Scientist: This site mixes a strand's backbone hydrogen-bonding groups with greasy side chains and scattered charges, and a binder has to accommodate them together. The target is an AAA family ATPase from Bacillota, possibly a single domain of it, and the binder is a 69-residue minibinder.

Target sequence: MEFIQSEKMKRSEYFNIMIYAKPGAGKTTTVKYLEGKKLMLDCDGTSKVLSGLPNITIATLDPRNPVQKMADFYGYAKKHAEEYDNVVIDNLSHYQKVWLMFNGRNTKSGQPELQHYGIFDTHLIDLISVFNNLPNTNIVYTAWENTRQIQMESGQLYNQFLPDIREKVVN

Starting binder: RRRRVRFLLEARAGDRVIRFLFDFSVPVDDDDPAPDRRLLRRAIRMAELILRGWPGWEFFVRRRDRTDR

Backbone model:
Amino acid sequence: MEFIQSEKMKRSEYFNIMIYAKPGAGKTTTVKYLEGKKLMLDCDGTSKVLSGLPNITIATLDPRNPVQKMADFYGYAKKHAEEYDNVVIDNLSHYQKVWLMFNGRNTKSGQPELQHYGIFDTHLIDLISVFNNLPNTNIVYTAWENTRQIQMESGQLYNQFLPDIREKVVN
Amino acid sequence: RRRRVRFLLEARAGDRVIRFLFDFSVPVDDDDPAPDRRLLRRAIRMAELILRGWPGWEFFVRRRDRTDR
Repeated sequence: MEFIQSEKMKRSEYFNIMIYAKPGAGKTTTVKYLEGKKLMLDCDGTSKVLSGLPNITIATLDPRNPVQKMADFYGYAKKHAEEYDNVVIDNLSHYQKVWLMFNGRNTKSGQPELQHYGIFDTHLIDLISVFNNLPNTNIVYTAWENTRQIQMESGQLYNQFLPDIREKVVN
Repeated sequence: RRRRVRFLLEARAGDRVIRFLFDFSVPVDDDDPAPDRRLLRRAIRMAELILRGWPGWEFFVRRRDRTDR
């Protein structure tokens, strides 16, 4: 048995990571410093700062059809995940906004309705699940930070800092 | 078959805060029954590498529940 096969078995300790911060903290630049080969979906159009770097392959979300572009990205990642050390979705909070506006555009108000939020909850849970199950690669998500006050058992309030995505997905 | 270990790491530099929620999935291994410290050290090293472009980061670890039992 070759040593290479043994080393691959030890590297089955892949991880999933959510990186989140307030806008302007440099989340896209954190992708720059991930080690190894990266396959990235750029959801908010900020990846130009990564232009010209080696070992990064970038697809850009299409706000005119975000559902199909995400599906295409997953299809590519599913076939090629083992070629990359990291698969990155930058930024889930922006994907959420774009998805909701796209699917809500034909309502009477032109805005997303309660049913769209519920459909997105299921969609995002499924999306994270299928990406997290890609073999032999790390999965990296970025998101904006959201601050929420919660009441402690003592009655005092404290701030909870969470990714700015659907609450059902975060928990 | 597999063990899930999660950490929340806060990196602070002045007013800047970046948070990392790590979620590890590792095989159950009787020869490595308590991987938490090794995985935490790996998470800290990765966050340090990710942030090496900016000076002055301090790291704070928040404990998370484990689902290994």

Colleague: All the structures and binding effects we discuss are computed predictions rather than measurements. The binder's second strand pairs with the target's backbone at N16, M18 and Y20, while its helix lies against target F15, T30 and L34. Each variant is compared with the baseline, the best design so far.

Scientist: What happens with L8V, I18K and R42Q? L8, on the first strand, touches target Y20; I18, on the second, meets target A21 and A25; and helix residue R42 forms a salt bridge with target E13 and hydrogen-bonds to its backbone.

Colleague: Predicted affinity decreases sharply, and no reliable bound arrangement emerges. Putting a charge against small nonpolar side chains may be costly, but the three changes cannot be separated.

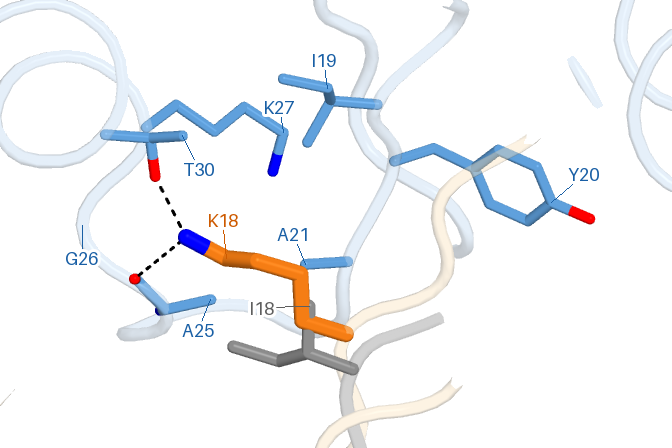
I18K near target I19, A21, A25 and T30, with the old side chain gray, the new one orange and target residues blue. Each close-up shows one of several predicted models, with close polar atoms joined by dashes; some don't hold up in repeat predictions, and the text doesn't count them.

Scientist: And I18E, R42M and L49T? The first two revisit those sites, and L49, in the helix, rests against target E35.

Colleague: Computed binding goes down a long way. The binder sits differently, with E18 grazing target K22, M42 against target F15 and T49 against target K32. Glutamate probably suits the alanine patch poorly, since burying it means stripping away water.

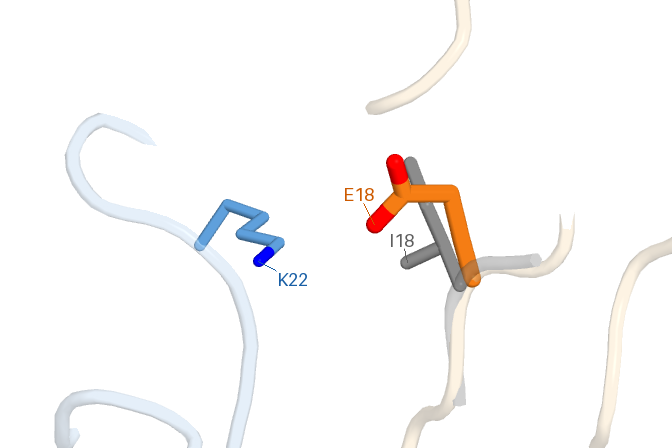
I18E near target K22, with the old binder laid onto the new pose.

Scientist: Suppose those contacts with the target's alanines and E35 are altered by I18M and L49D instead?

Colleague: Predicted binding is essentially unchanged, so the baseline stays. M18 keeps both alanines and reaches target I19, K27 and T30, while D49 only brushes target Y33. A flexible hydrophobic chain seems acceptable at 18, and leucine at 49 looks dispensable.

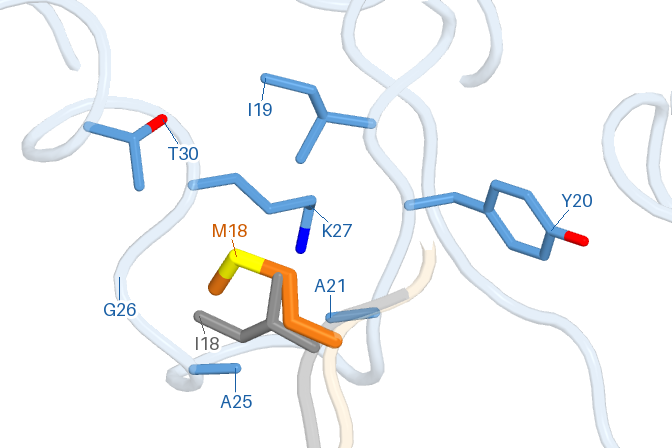
I18M among target I19, A21, A25, K27 and T30.

Scientist: How about F22V with R42H? F22, on the second strand, contacts target I17, and R42 holds target E13.

Colleague: This variant scores about level with the baseline. V22 still meets target I17, while H42 gives up the E13 interactions and skims target F15. That salt bridge appears not to be essential.

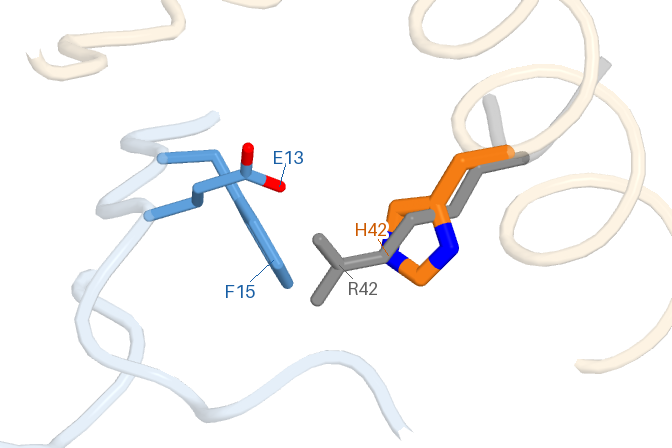
R42H beside target E13 and F15.

Scientist: What of R19K, D23E and I50E? R19 pairs with target Y20's backbone, lies against Y20 and F161, and forms a salt bridge with E145. D23 pairs with target N16, and helix residue I50 sits against target T30 and L34.

Colleague: Predicted affinity holds roughly steady. K19 keeps the backbone bond and salt bridge, E23 adds a hydrogen bond to target N16, and E50 makes only glancing contacts. The binder shifts, pairing its S25 with target Y14, so gains along the strand may offset lost helix packing.

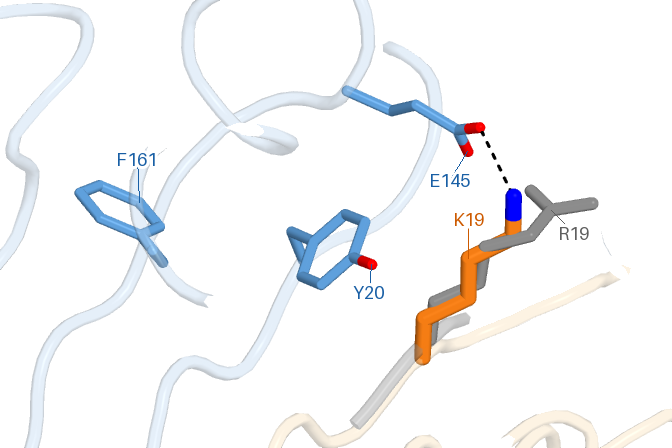
R19K with target Y20, E145 and F161.

Scientist: Then R19L and R52Y? R19 has those same partners, and loop residue R52 leans on target Y33 and hydrogen-bonds to its backbone.

Colleague: Predicted binding is reduced. L19 retains the backbone bond and aromatic neighbors but cannot form a salt bridge with target E145. Y52 stays against target Y33 without the hydrogen bond. The missing charge pair is a plausible cause, though it isn't isolated.

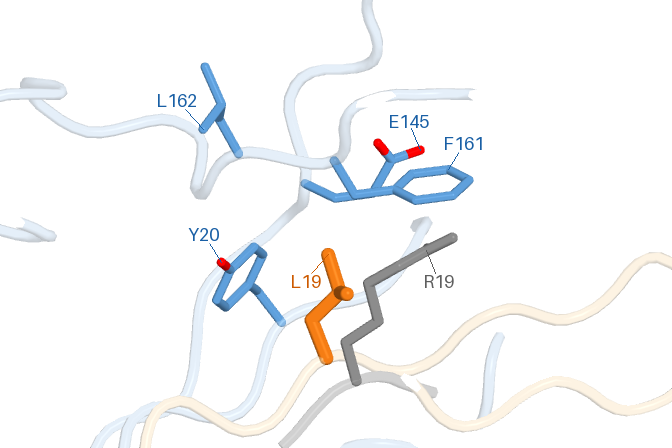
R19L near target Y20, E145 and F161.

Scientist: Consider L21W, S25I and L49R. L21 pairs with target M18's backbone, S25 lightly meets target S12, E13 and Y14, and L49 contacts target E35.

Colleague: Computed binding stays about the same. W21 adds contact with target Y20 and I25 pairs with target Y14, but R49 makes little contact and binder W54 leaves target T29. The gains and losses may cancel.

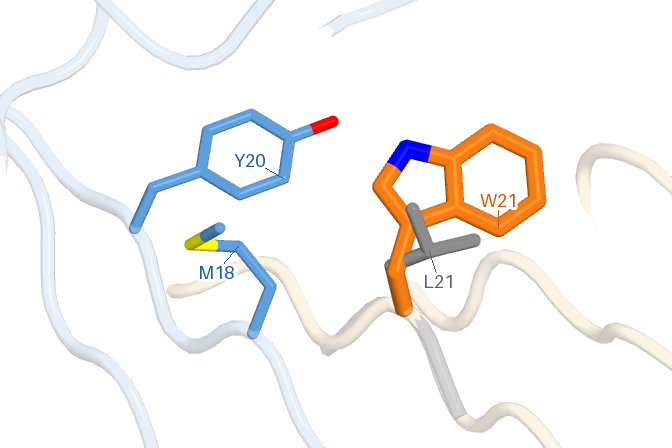
L21W beside target M18 and Y20.

Scientist: What do R19V, P27Q and I50F do? R19 bridges to target E145, P27 grazes target S12, and I50 meets target T30 and L34.

Colleague: That is expected to be a weaker binder. V19 loses the salt bridge, Q27 has no lasting contact, and F50 meets target I19 and T30. The binder shifts, bringing its R12 near target R166, so repulsion may add to the cost.

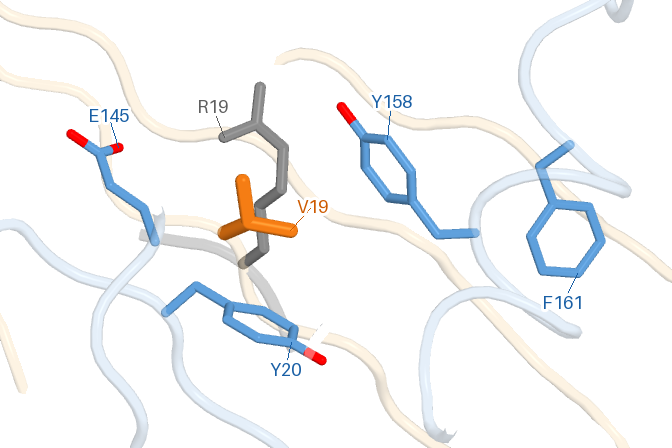
R19V with target Y20, E145, Y158 and F161.

Scientist: And L8A, V17L and R52K? L8 rests on target Y20, V17 just reaches target A21, and R52 bonds to target Y33's backbone.

Colleague: Predicted affinity decreases. A8 loses target Y20, although binder L21 now touches it. L17 makes only faint contacts, and K52 meets target Y33 without the hydrogen bond. Shortening L8 may remove useful nonpolar packing, but its share is uncertain.

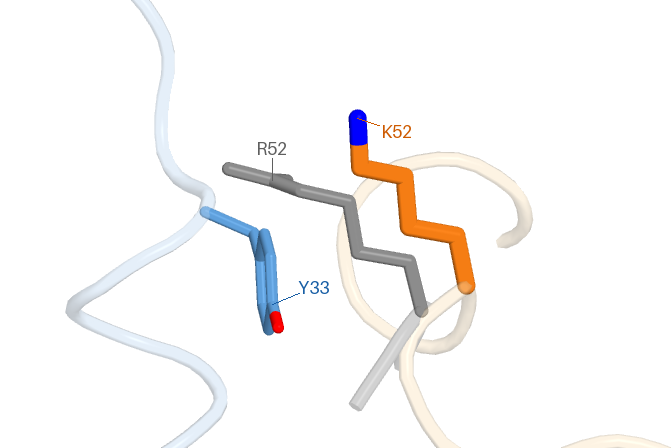
R52K beside target Y33.

Scientist: Take V17G and L21M, both on the second strand, where V17 skims target A21 and L21 pairs with target M18.

Colleague: The variant scores below the baseline. M21 keeps the backbone bond and adds target Y20, so the contacts don't explain the drop. Glycine's flexibility might destabilize the strand.

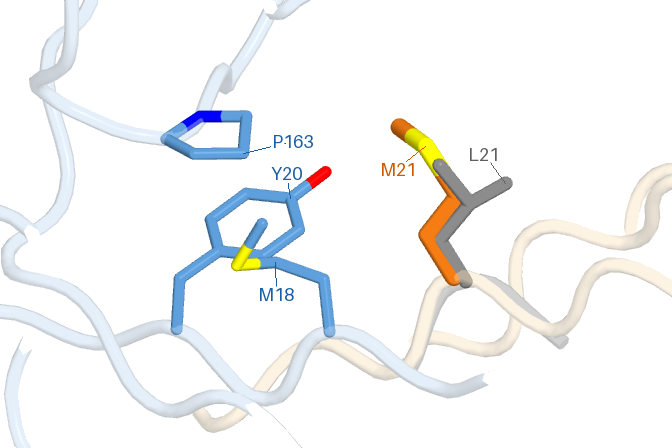
L21M near target M18, Y20 and P163.

Scientist: What if I18E comes with R52G, changing the residues against target A21 and A25 and against target Y33?

Colleague: Predicted binding is greatly reduced. E18 only brushes target K22, and G52 has no stable partner. The binder shifts, separating its L8, R19 and I50 from target Y20, F161 and L34, respectively. Every variant with a charge at 18 has fallen steeply, which suggests this spot needs a nonpolar chain.

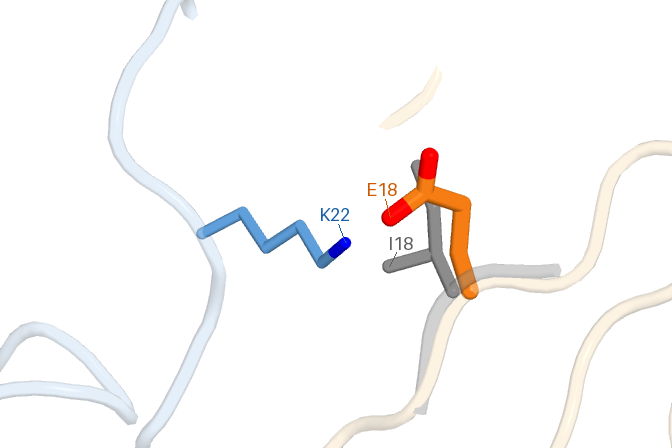
I18E and target K22, with the old binder superimposed on the new pose.

Scientist: How do F20Q and S25G fare? F20 lies against target I17 and I19, while S25 has slight contacts around target Y14.

Colleague: Computed binding goes down. Q20 still reaches both isoleucines, but a polar amide is probably a poorer partner for them than a phenyl ring. G25 remains marginal at the interface and could also loosen the strand.

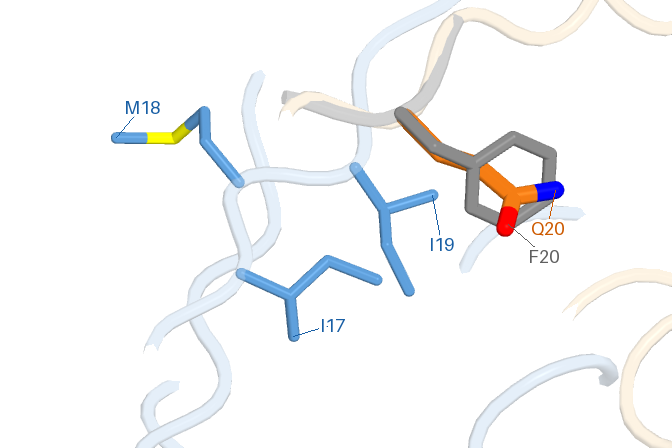
F20Q with target I17, M18 and I19.

Scientist: And V26I, L49A and I50R? V26 touches target E13, L49 target E35, and I50 target T30 and L34.

Colleague: A weaker binder is expected. I26 and R50 keep those partners, A49 only grazes target Y33, and binder R19 loses target F161. Holding a charge against target L34 may be costly; the tolerated glutamate at 50 hardly touched that surface.

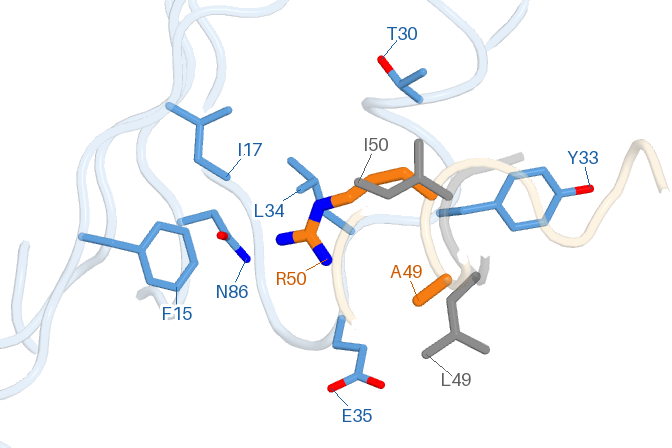
I50R and L49A near target T30, Y33, L34 and E35.

Scientist: Where do F20V, F22L and I50F lead? On the second strand, F20 covers target I17 and I19 and F22 meets target I17, while I50 in the helix touches target T30 and L34.

Colleague: This variant scores far below the baseline. L22 keeps target I17, but V20 reaches only target I19, and F50 holds target T30 without L34. Valine may be too small to cover both isoleucines, and a rigid ring may fit poorly at 50. Either could thin the hydrophobic packing, though neither is tested alone.

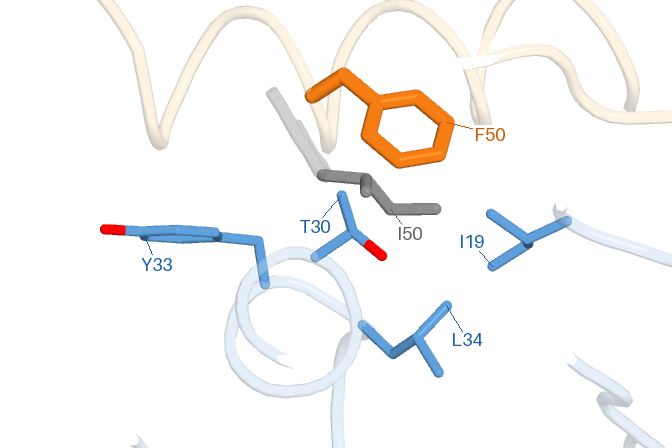
I50F near target I19, T30, Y33 and L34.

Scientist: What about M46Q and I50L in the helix? M46 rests on target F15, and I50 on target T30 and L34.

Colleague: Predicted affinity increases, and this becomes the baseline, with both changes carried forward. Q46 and L50 keep the same partners, while binder F22 gains target F15. Leucine branches farther from the backbone than isoleucine and generally suits helices better, which may help, but either change could be responsible.

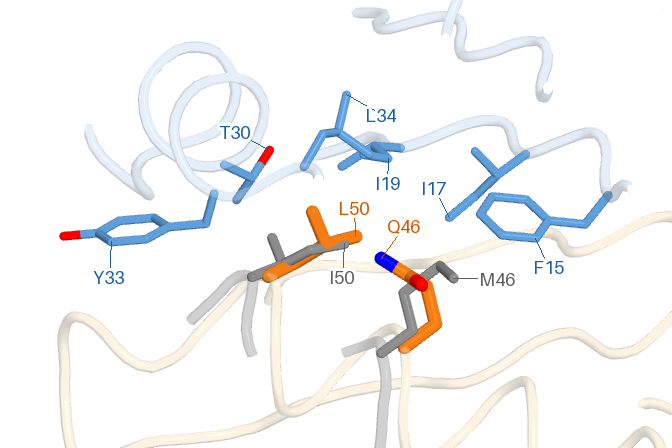
I50L and M46Q near target F15, T30 and L34.

Scientist: On that baseline, what do L9I, D23T and D30P do? D23 pairs with target N16's backbone, while L9 in the first strand and D30 in a loop have no lasting target contact.

Colleague: Predicted binding is improved, and all three join the baseline. T23 keeps the backbone bond, and I9 and P30 stay off the target, so contacts offer no explanation. Threonine may favor the strand, proline may stiffen the loop, or removing negative charge may help.

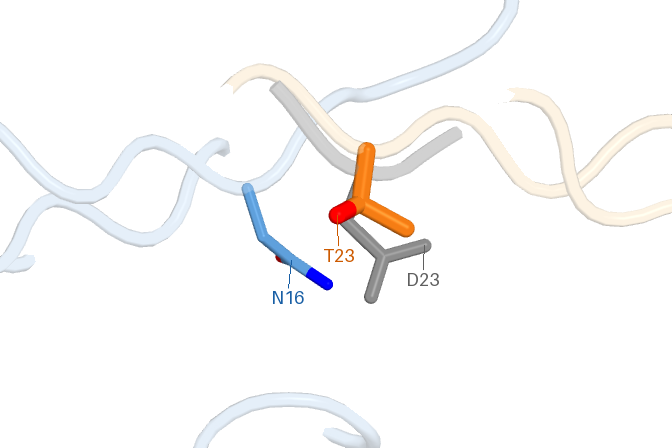
D23T beside target N16.

Scientist: Then E48R and R52G? Helix residue E48 has no regular target partner, and R52 lies on target Y33, bonded to its backbone.

Colleague: Predicted affinity is about unchanged, so neither is kept. R48 stays off the target, and G52 merely brushes target Y33. Unless R48 compensates, R52's contacts matter little, which points to the accompanying changes in the earlier variants that replaced it.

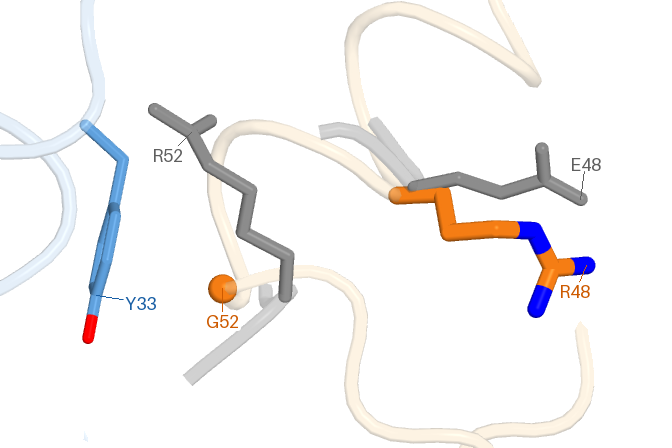
R52G and E48R with target Y33.

Scientist: What happens with L21A, L50W and L51I? L21 pairs with target M18, L50 sits against target T30 and L34, and L51 skims target T30.

Colleague: Computed binding goes down steeply. A21 keeps its backbone bond, I51 loses contact, and W50 spreads across target F15, I17, I19, T30, Y33 and L34. Binder R52 also loses its hydrogen bond. Tryptophan may be too bulky to let the helix settle, despite its wider reach, though the other changes could contribute.

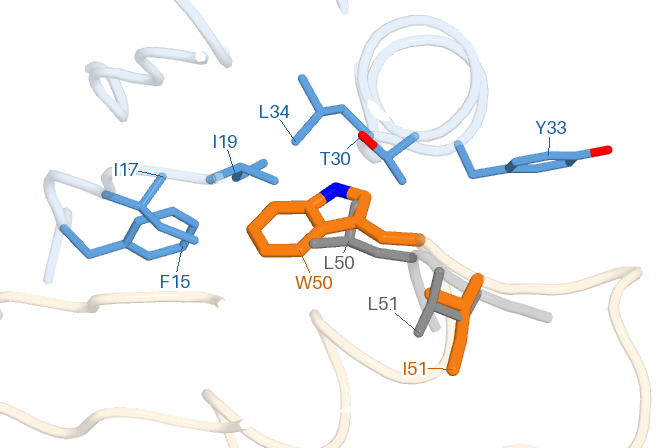
L50W and L51I among target F15, I17, I19, T30, Y33 and L34.

Scientist: Which design comes out best overall?

Colleague: The one carrying L9I, D23T, D30P, M46Q and I50L. It is expected to be a far stronger binder than the start, and its interface is predicted with confidence.

Final binder: RRRRVRFLIEARAGDRVIRFLFTFSVPVDPDDPAPDRRLLRRAIRQAELLLRGWPGWEFFVRRRDRTDR

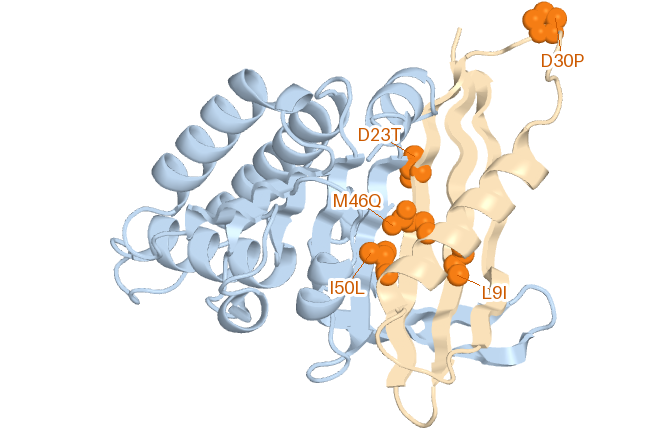
The whole final complex, with the target pale blue, the binder pale orange and side chains that differ from the start as orange spheres.

Scientist: So what does this target want from a binder?

Colleague: The predictions favor a strand whose positions 19, 21 and 23 pair with the backbone of target Y20, M18 and N16. Along it, they favor a nonpolar chain at 18, isoleucine or methionine, against target A21 and A25; a positive charge at 19 for target E145; and phenylalanine at 20 over target I17 and I19. Leucine at binder position 8 appears useful against target Y20. In the helix, the favored combination is glutamine at 46 on target F15 and leucine at 50 on target T30 and L34. Binder I9, T23 and P30 are likewise supported only as a group.

Binder positions 22, 42, 49 and 52 look more forgiving. The predictions argue against a charge at 18, loss of the charge at 19, a small or polar residue at 20, glycine in the pairing strand and aromatic bulk at 50, although each inference rests on combined changes. They seem to reward side chains that match the local size and polarity more than those that simply touch more of the target.